# Nanobody replacements against a Chromobacterium phage tail assembly chaperone-like protein

The target was the phage tail assembly chaperone-like domain-containing protein from Chromobacterium.

Target sequence: MPFYQDKSGAIHFLSDSDIDNGGEKYLPSNCTKITDAQAAAIQNPQPTSSQLAEKARLQRDNFLVATQWLVQRHRDQIEIGAATTLSADQFKELQTYRQALRDVPAQNGFPASITWPAVPACAQEVE

Starting nanobody, numbered sequentially along the chain: QVQLVESGGGLVQAGDSLTLSCAASGRTSSILTMGWFRQHPGKEREFVASILALPDNTYYADSVKGRFTISRDDVKNMVYLQMNSLKPEDTAVYYCAASLGLLRRSFRESYDYWGQGTQVTVSS

This is the structural model for those sequences.
Amino acid sequence: MPFYQDKSGAIHFLSDSDIDNGGEKYLPSNCTKITDAQAAAIQNPQPTSSQLAEKARLQRDNFLVATQWLVQRHRDQIEIGAATTLSADQFKELQTYRQALRDVPAQNGFPASITWPAVPACAQEVE
Amino acid sequence: QVQLVESGGGLVQAGDSLTLSCAASGRTSSILTMGWFRQHPGKEREFVASILALPDNTYYADSVKGRFTISRDDVKNMVYLQMNSLKPEDTAVYYCAASLGLLRRSFRESYDYWGQGTQVTVSS
């Protein structure tokens, strides 16, 4: 199915039926017919470094949000003198993971190449 | 918000392979876990497989370990279930599911979004 690009860069699409009914005469003047691949590349450009960084920070923040309740529960349990659900070693592992998340933007190669810290087992199961 | 659409189901013979696909759209950056569940006739949905994003971490029901592989493509917002060595017992409606959380990945209650399901039928 043909795509056309006008002088402003806008993409127009005509179905086979549109063409059979003379639809090409209604295109803006000086349109250039382009291939499906050319249209896709114009409509789906490669992300910029800034866009990749924004996506990575949102993903990182979602993991921080998803694990925050574990930190709060541990601290609440200590404050009231209750037995903690996470061991001291598990809590250290959790906080180490959360710090590695905060440090993601400081990685060499960010945002194009990211090494995500592994989610600790204690953060994946609910007691 | 998030929409999930499964595809790739069908009728196959025992021993065959089949790949299911799940396309996610909408606010997909908030999804932390994706999973596959299945529902046999007259039964509750049961867990099949899950994948935790960033980095990928997979988990499988015992009945499918070694035969099924879950994978994802973050760029395309796709999740796949490669099903090998299919058995008649695998006959079910397969559902894609997505969660905003990390926990209890084998429990259907942990998943916030569900697809419409795709039928897989394995004949003897």
């Amino acid at each position: 199915m043909p795509f056309y690009q006008d002088k402003s860069g806008a993409i127009h699409f005509l179905s086979d039926s549109d063409i059979d009914n003379g639809g090409e005469k209604y295109l803006p003047s000086n349109c250039t017919k382009i291939t499906d691949a050319q249209a896709a590349a114009i409509q789906n450009p490669q992300p910029t470094s800034s866009q990749l960084a924004e996506k990575a920070r949102l993903q990182r923040d979602n993991f921080l949000v998803a694990t925050q309740w574990l930190v709060q529960r541990h601290r609440d349990q200590i404050e009231i003198g209750a037995a903690t659900t996470l061991s001291a070693d598990q809590f250290k592992e959790l906080q180490t993971y959360r710090q590695a998340l905060r440090d993601v933007p400081a990685q060499n190669g960010f945002p194009a190449s990211i090494t995500w810290p592994a989610v600790p087992a204690c953060a994946q199961e609910v007691e | 918000q998030v929409q999930l659409v499964e595809s790739g189901g069908g009728l196959v013979q025992a021993g065959d392979s089949l790949t299911l696909s799940c396309a996610a759209s909408g606010r997909t950056s908030s999804i932390l876990t994706m999973g596959w569940f299945r529902q046999h006739p007259g039964k509750e949905r049961e867990f099949v497989a899950s994948i935790l994003a960033l980095p990928d971490n997979t988990y499988y029901a015992d009945s499918v370990k070694g035969r099924f592989t879950i994978s994802r493509d973050d760029v395309k917002n796709m999740v796949y279930l490669q099903m090998n060595s299919l058995k008649p017992e695998d006959t079910a409606v397969y559902y894609c599911a997505a969660s905003l959380g990390l926990l209890r990945r084998s429990f259907r209650e942990s998943y916030d979004y569900w697809g419409q399901g795709t039928q897989v039928t394995v004949s003897s």

Every structure and binding effect described here was predicted by computation, and none was measured.

## Loop contacts from target Asn62 to Gln124

The first mutant, L54D/L103I, was strongly disfavored by the calculation relative to the starting design. In the binder, CDR2 Leu54 had rested against target Gln59, Phe63 and Trp116, and CDR3 Leu103 against target Trp69 and Gln124. The mutant could not be placed reliably on the target. Burying a carboxylate beside two aromatic rings was a plausible cause, although the isoleucine may have contributed.

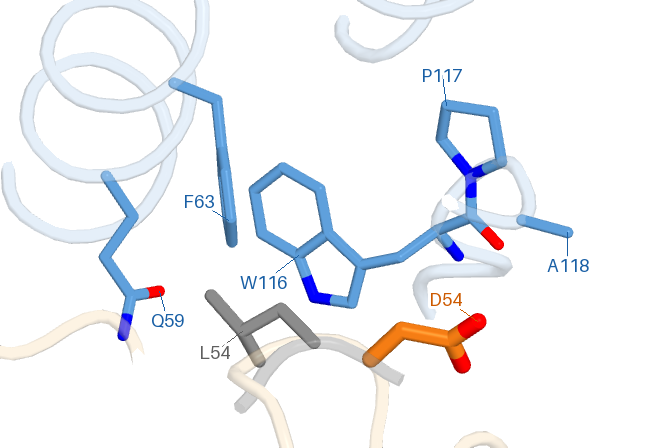
L54D near target Gln59, Phe63 and Trp116, with the old side chain in gray, the new one in orange and target residues in blue. In every panel, a dashed line is a polar contact in that particular model; the text goes by what most predictions agree on, which may be fewer bonds.

S30R/N57S made no appreciable difference, and the starting design remained the running best. In CDR1, Arg30 only grazed target Asn62, as the serine had. In CDR2, Ser57 gave up the asparagine's marginal contact with target Gln124, so little was gained or lost at either site.

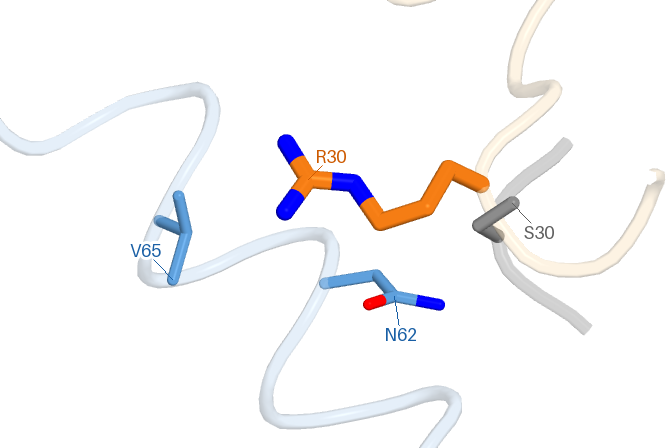
S30R beside target Asn62 and Val65.

The calculation favored L103G, which became the running best. The leucine's packing against target Trp69 and Gln124 disappeared, leaving glycine just within reach of Gln124. Lost contact does not explain a gain, but glycine's flexible backbone may have let CDR3 settle more comfortably.

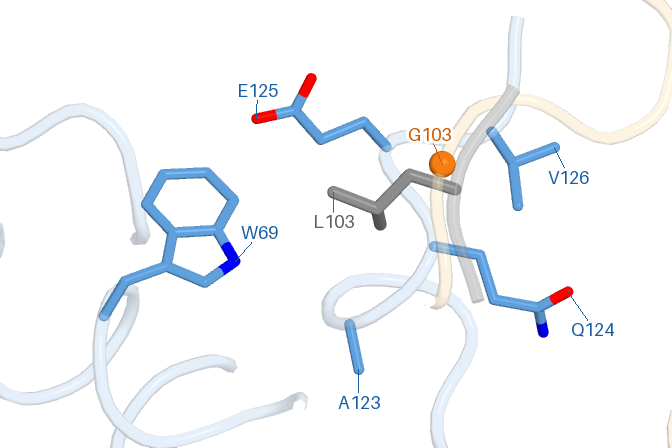
L103G with target Trp69 and the stretch from Ala123 to Val126.

## CDR2 and the target loop around Trp116

P55S/S110V was strongly disfavored. Binder Pro55 had lain against target Trp116 and Ala118, whereas Ser110 in CDR3 had made no lasting contact. No dependable complex emerged for the mutant, so the damage could not be divided between the replacements.

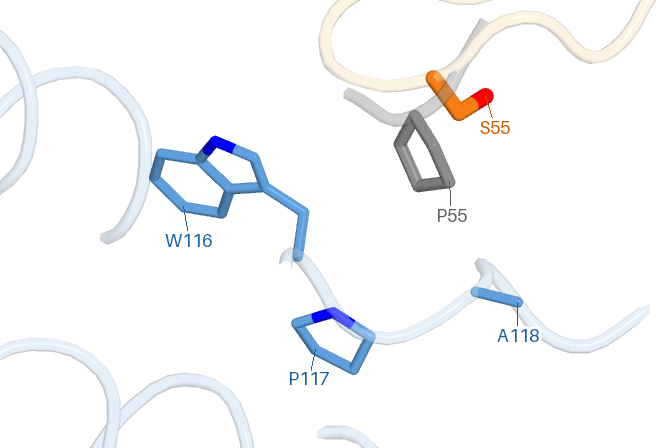
P55S laid onto the earlier design's pose, near target Trp116, Pro117 and Ala118.

On its own, P55S was disfavored, though less severely. Serine did not hold on to target Trp116 and Ala118, probably because it lacks the nonpolar ring that proline can lay against tryptophan. Binder Asp74, in the framework, also lost its salt bridge to target Lys55, and binder Arg104 came away from target Glu125. The milder result suggested that S110V had added to the previous penalty.

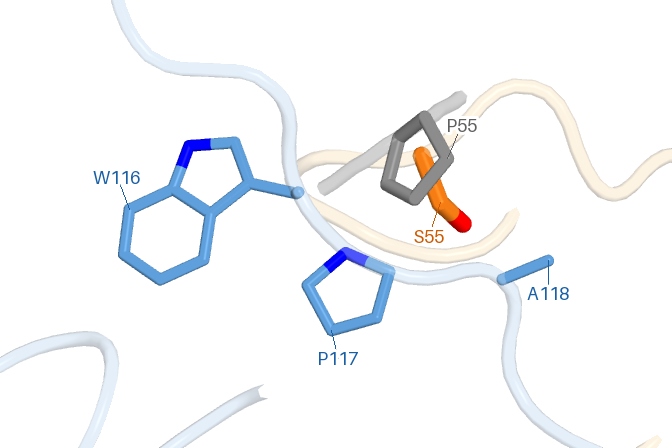
P55S facing target Trp116, Pro117 and Ala118.

The calculation was indifferent to Y59F, which was not kept. Neither ring at this CDR2 position touched the target consistently, so the hydroxyl apparently mattered little in this design. Binder Leu102 lost its packing with target Phe63, and binder Arg104 with target Glu125, at no evident cost.

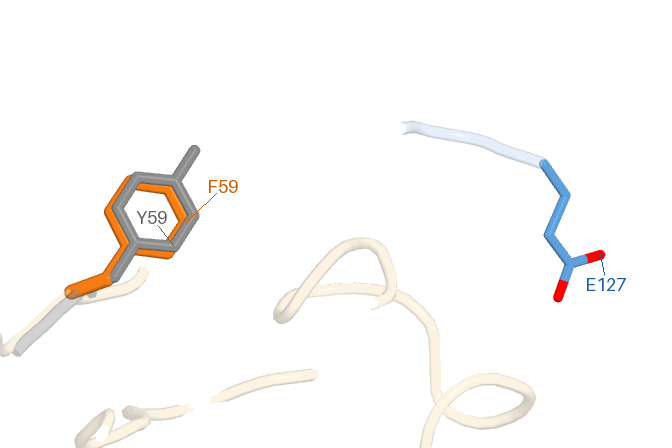
Y59F shown with target Glu127.

P55S/G103L was disfavored against the running best. Binder Ser55 again left target Trp116 and Ala118, and the links from binder Asp74 and Arg104 to target Lys55 and Glu125 again disappeared. The restored Leu103 leaned on target Glu125, and binder Ala53 met target Phe63, but these additions evidently did not compensate.

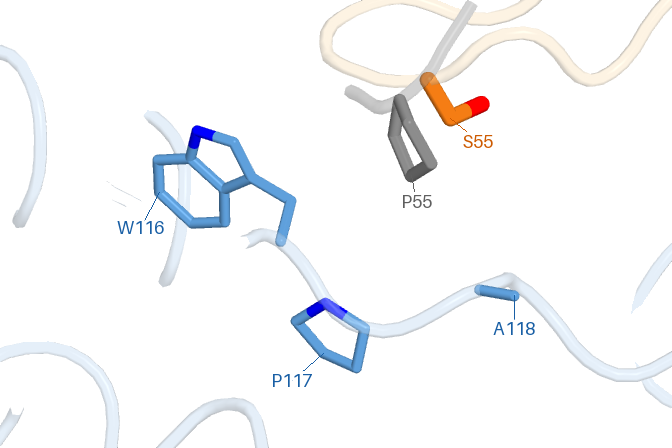
P55S next to the target loop from Trp116 to Ala118.

## The target helix around Asn62 and Phe63

The calculation strongly disfavored S29F/R105Y. Binder Ser29 in CDR1 had formed a backbone hydrogen bond to target Asn62, and Arg105 in CDR3 a hydrogen bond to target Gln124. With aromatic rings at both polar sites, no convincing binding arrangement was found. Crowding or a lost hydrogen bond could have been responsible, but neither replacement was tested alone.

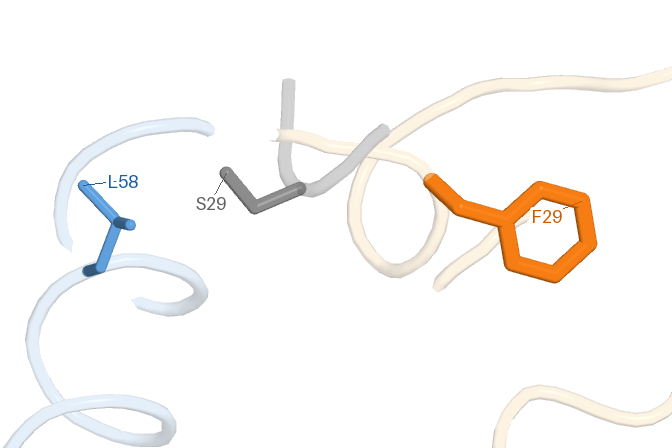
S29F laid onto the earlier design's pose, beside target Leu58.

L102G was disfavored by a wide margin. This CDR3 leucine had nestled among target Phe63, Ala66 and Ala123, and without it the binder had no well-defined position. Because it was the only replacement, the result pointed to Leu102 as a hydrophobic anchor.

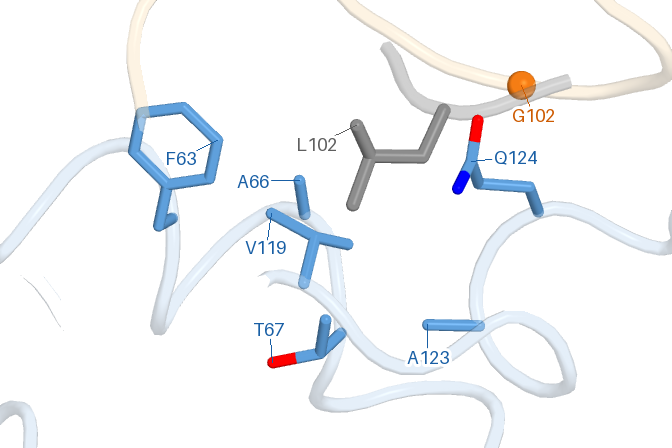
L102G laid onto the earlier design's pose, among target Phe63, Ala66 and Ala123.

A53W/L102W/F107R was heavily disfavored as well. Beforehand, binder Ala53 had just brushed target Phe63, Leu102 had filled the adjoining hydrophobic patch, and Phe107 in CDR3 had lacked a regular partner. The mutant gave no trustworthy complex, perhaps because two tryptophans were too bulky for the space around target Phe63.

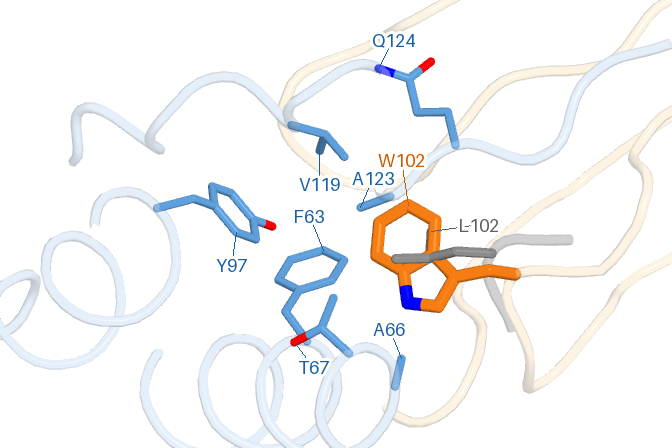
L102W with target Phe63, Ala66, Tyr97 and Ala123.

L102W alone was also strongly disfavored by the calculation. Leucine's contacts with target Phe63, Ala66 and Ala123 again gave way to an uncertain placement, so this replacement could account for the preceding result. With both glycine and tryptophan rejected, the patch appeared to need a nonpolar side chain of intermediate size.

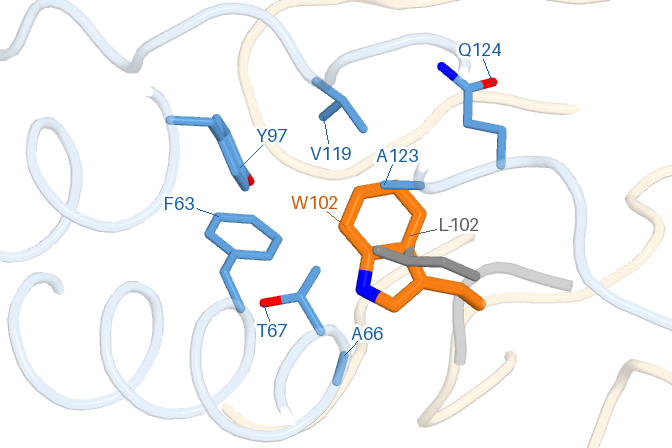
L102W amid target Phe63, Ala66, Val119 and Ala123.

## The target segment from Trp116 to Glu127

S29D/P55S/N57Q was favored, and all three replacements joined Gly103 in the running best. Binder Asp29 kept the backbone hydrogen bond to target Asn62, while Ser55 only skimmed the target loop that proline had packed against. Gln57, one methylene longer than the unengaged asparagine, reached target Ala118 and Val119 and hydrogen-bonded to the Val119 backbone. Binder Ala53 also settled against target Phe63. Since P55S alone had been disfavored, the glutamine's new hold on the same loop was a likely source of the gain, though no mutant separated it from S29D.

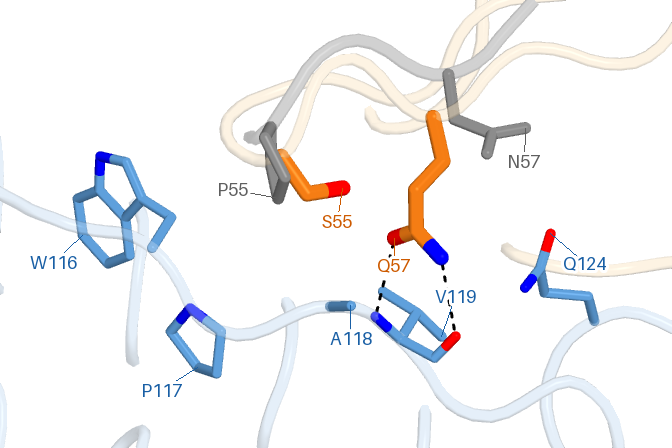
P55S and N57Q along target Trp116, Pro117, Ala118 and Val119.

The calculation heavily disfavored L102Y/R104Q. Binder Leu102 had been in contact with target Phe63 and Ala66, and Arg104 with target Glu127, but the mutant could not be positioned with any certainty. Tyrosine probably shared tryptophan's size problem, and removing a positive charge near the target's acidic end may have added to it.

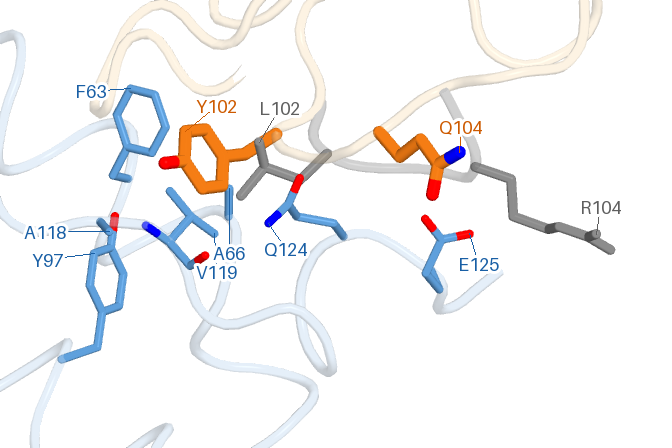
L102Y and R104Q laid onto the earlier design's pose, near target Phe63, Ala66, Gln124 and Glu125.

G103L was neither favored nor disfavored, so glycine stayed. Where glycine had lightly touched target Gln124 and Val126, leucine packed against Trp69 and Glu125. Binder Arg105 gained a main-chain hydrogen bond with target Glu125 and binder Phe107 met target Glu127, while binder Leu102 slipped off target Ala66. Glycine's earlier advantage over leucine thus seemed to depend on the rest of the binder.

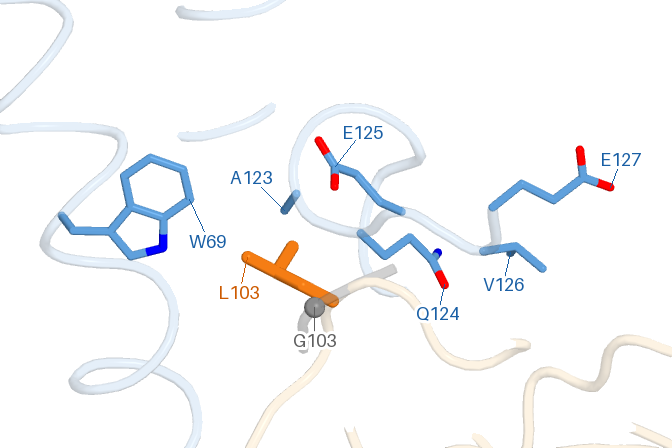
G103L near target Trp69, Gln124, Glu125 and Val126.

S55R/S110N was disfavored by the calculation. Binder Arg55 turned serine's faint contacts into packing with target Trp116 and Ala118 and a hydrogen bond to the Trp116 backbone. Binder position 110 remained unengaged. The contacts did not explain this outcome, which might have reflected the cost of immobilizing a long charged side chain or an effect of Asn110 on CDR3.

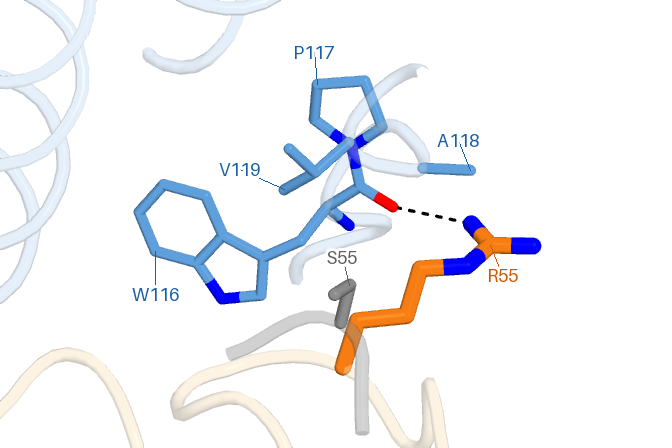
S55R beside target Trp116, Pro117, Ala118 and Val119.

G103R/F107Q was favored, and both replacements were carried forward. In place of glycine's glancing contacts, binder Arg103 lay against target Trp69 and formed a salt bridge with Glu125. Binder Gln107 only grazed target Glu127, where phenylalanine had made no stable contact. Arginine can cover an aromatic ring and also pair with a carboxylate, which may explain a gain that leucine had not delivered, although Gln107 could have shared the credit.

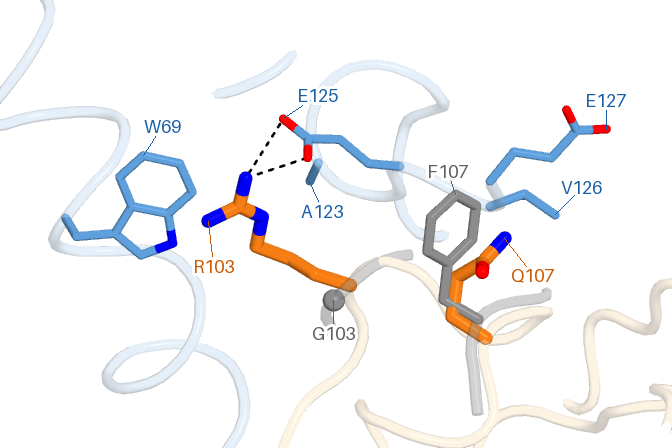
G103R and F107Q with target Trp69, Glu125 and Glu127.

Against this running best, the calculation disfavored L54F/S106N. Binder Phe54 retained leucine's partners, target Gln59, Phe63 and Trp116. In CDR3, Asn106 still touched target Val126 but lacked serine's hydrogen bonds to its backbone. Binder Arg104 gained a salt bridge with target Glu125, while binder Ala53 parted from target Phe63 and binder Asp74 from target Lys55. Either the missing hydrogen bonds or a shift forced by the larger ring could have been the cause.

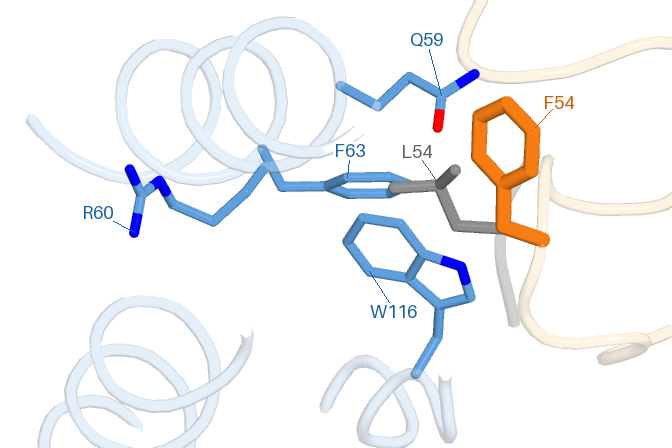
L54F among target Gln59, Arg60, Phe63 and Trp116.

Y59I/S106N was favored and became the running best. Binder Tyr59 had by then come to rest on target Val126, with a hydrogen bond to Glu127, and isoleucine kept only the Val126 contact. Binder Asn106 again touched that valine without serine's hydrogen bonds, and binder Leu102 gained contact with target Val119. A better aliphatic fit may have outweighed the lost bonds, though neither replacement was isolated. Because S106N appeared in both this mutant and the previous one, L54F was the likelier liability there.

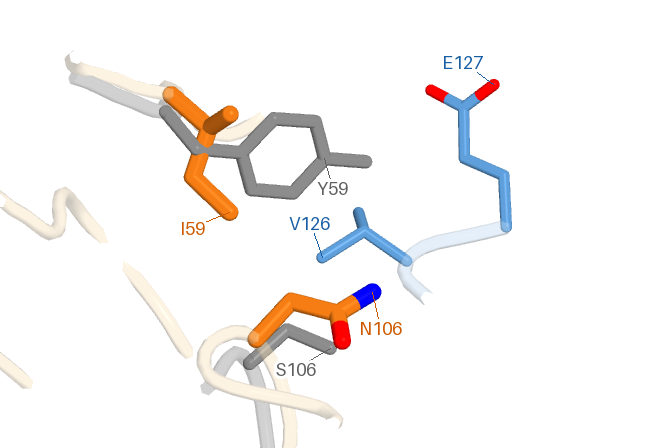
Y59I and S106N around target Val126 and Glu127.

## The whole interface

That last mutant was the best overall, differing from the start by S29D/P55S/N57Q/Y59I/L103R/S106N/F107Q. The calculation strongly favored it over the starting nanobody, and its interface was predicted with confidence.

Final nanobody: QVQLVESGGGLVQAGDSLTLSCAASGRTDSILTMGWFRQHPGKEREFVASILALSDQTIYADSVKGRFTISRDDVKNMVYLQMNSLKPEDTAVYYCAASLGLRRRNQRESYDYWGQGTQVTVSS

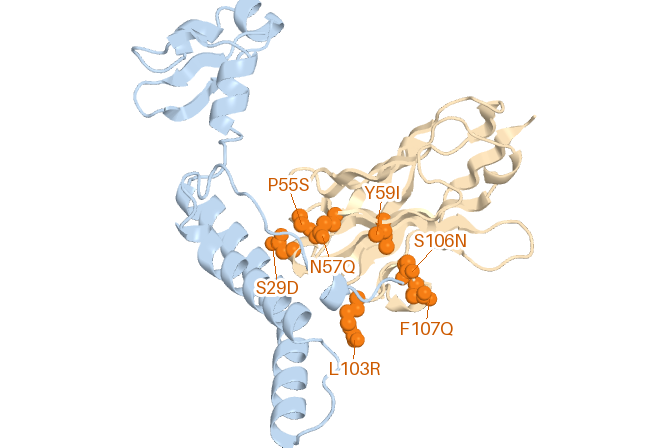
The whole final complex, with the target in pale blue, the binder in pale orange and side chains that differ from the start as orange spheres.

The predictions favored a hydrophobic center built around target Phe63, with leucines at binder positions 54 and 102, accompanied by Leu32, Leu52 and Ala53. The evidence was firmest at 102, where glycine and tryptophan were each strongly disfavored alone. Tyrosine at 102, and aspartate or phenylalanine at 54, appeared only in disfavored pairs.

Around that center, the favored designs matched the target's C-terminal segment with mixed chemistry. Binder Gln57 reached the backbone of target Val119, binder Arg103 spanned target Trp69 and Glu125, and binder Ile59 and Asn106 met target Val126, although each arrived with other replacements. The best design also kept hydrogen bonds from binder position 29 to target Asn62 and from binder Arg104 and Arg105 to target Gln124, plus the salt bridge from binder Asp74 to target Lys55.

The predictions argued against resizing the binder's central leucines, placing aromatic rings at 29 and 105 together, or removing Pro55 without another hold on the target loop around Ala118. Extra contacts alone were an unreliable guide to better predicted binding.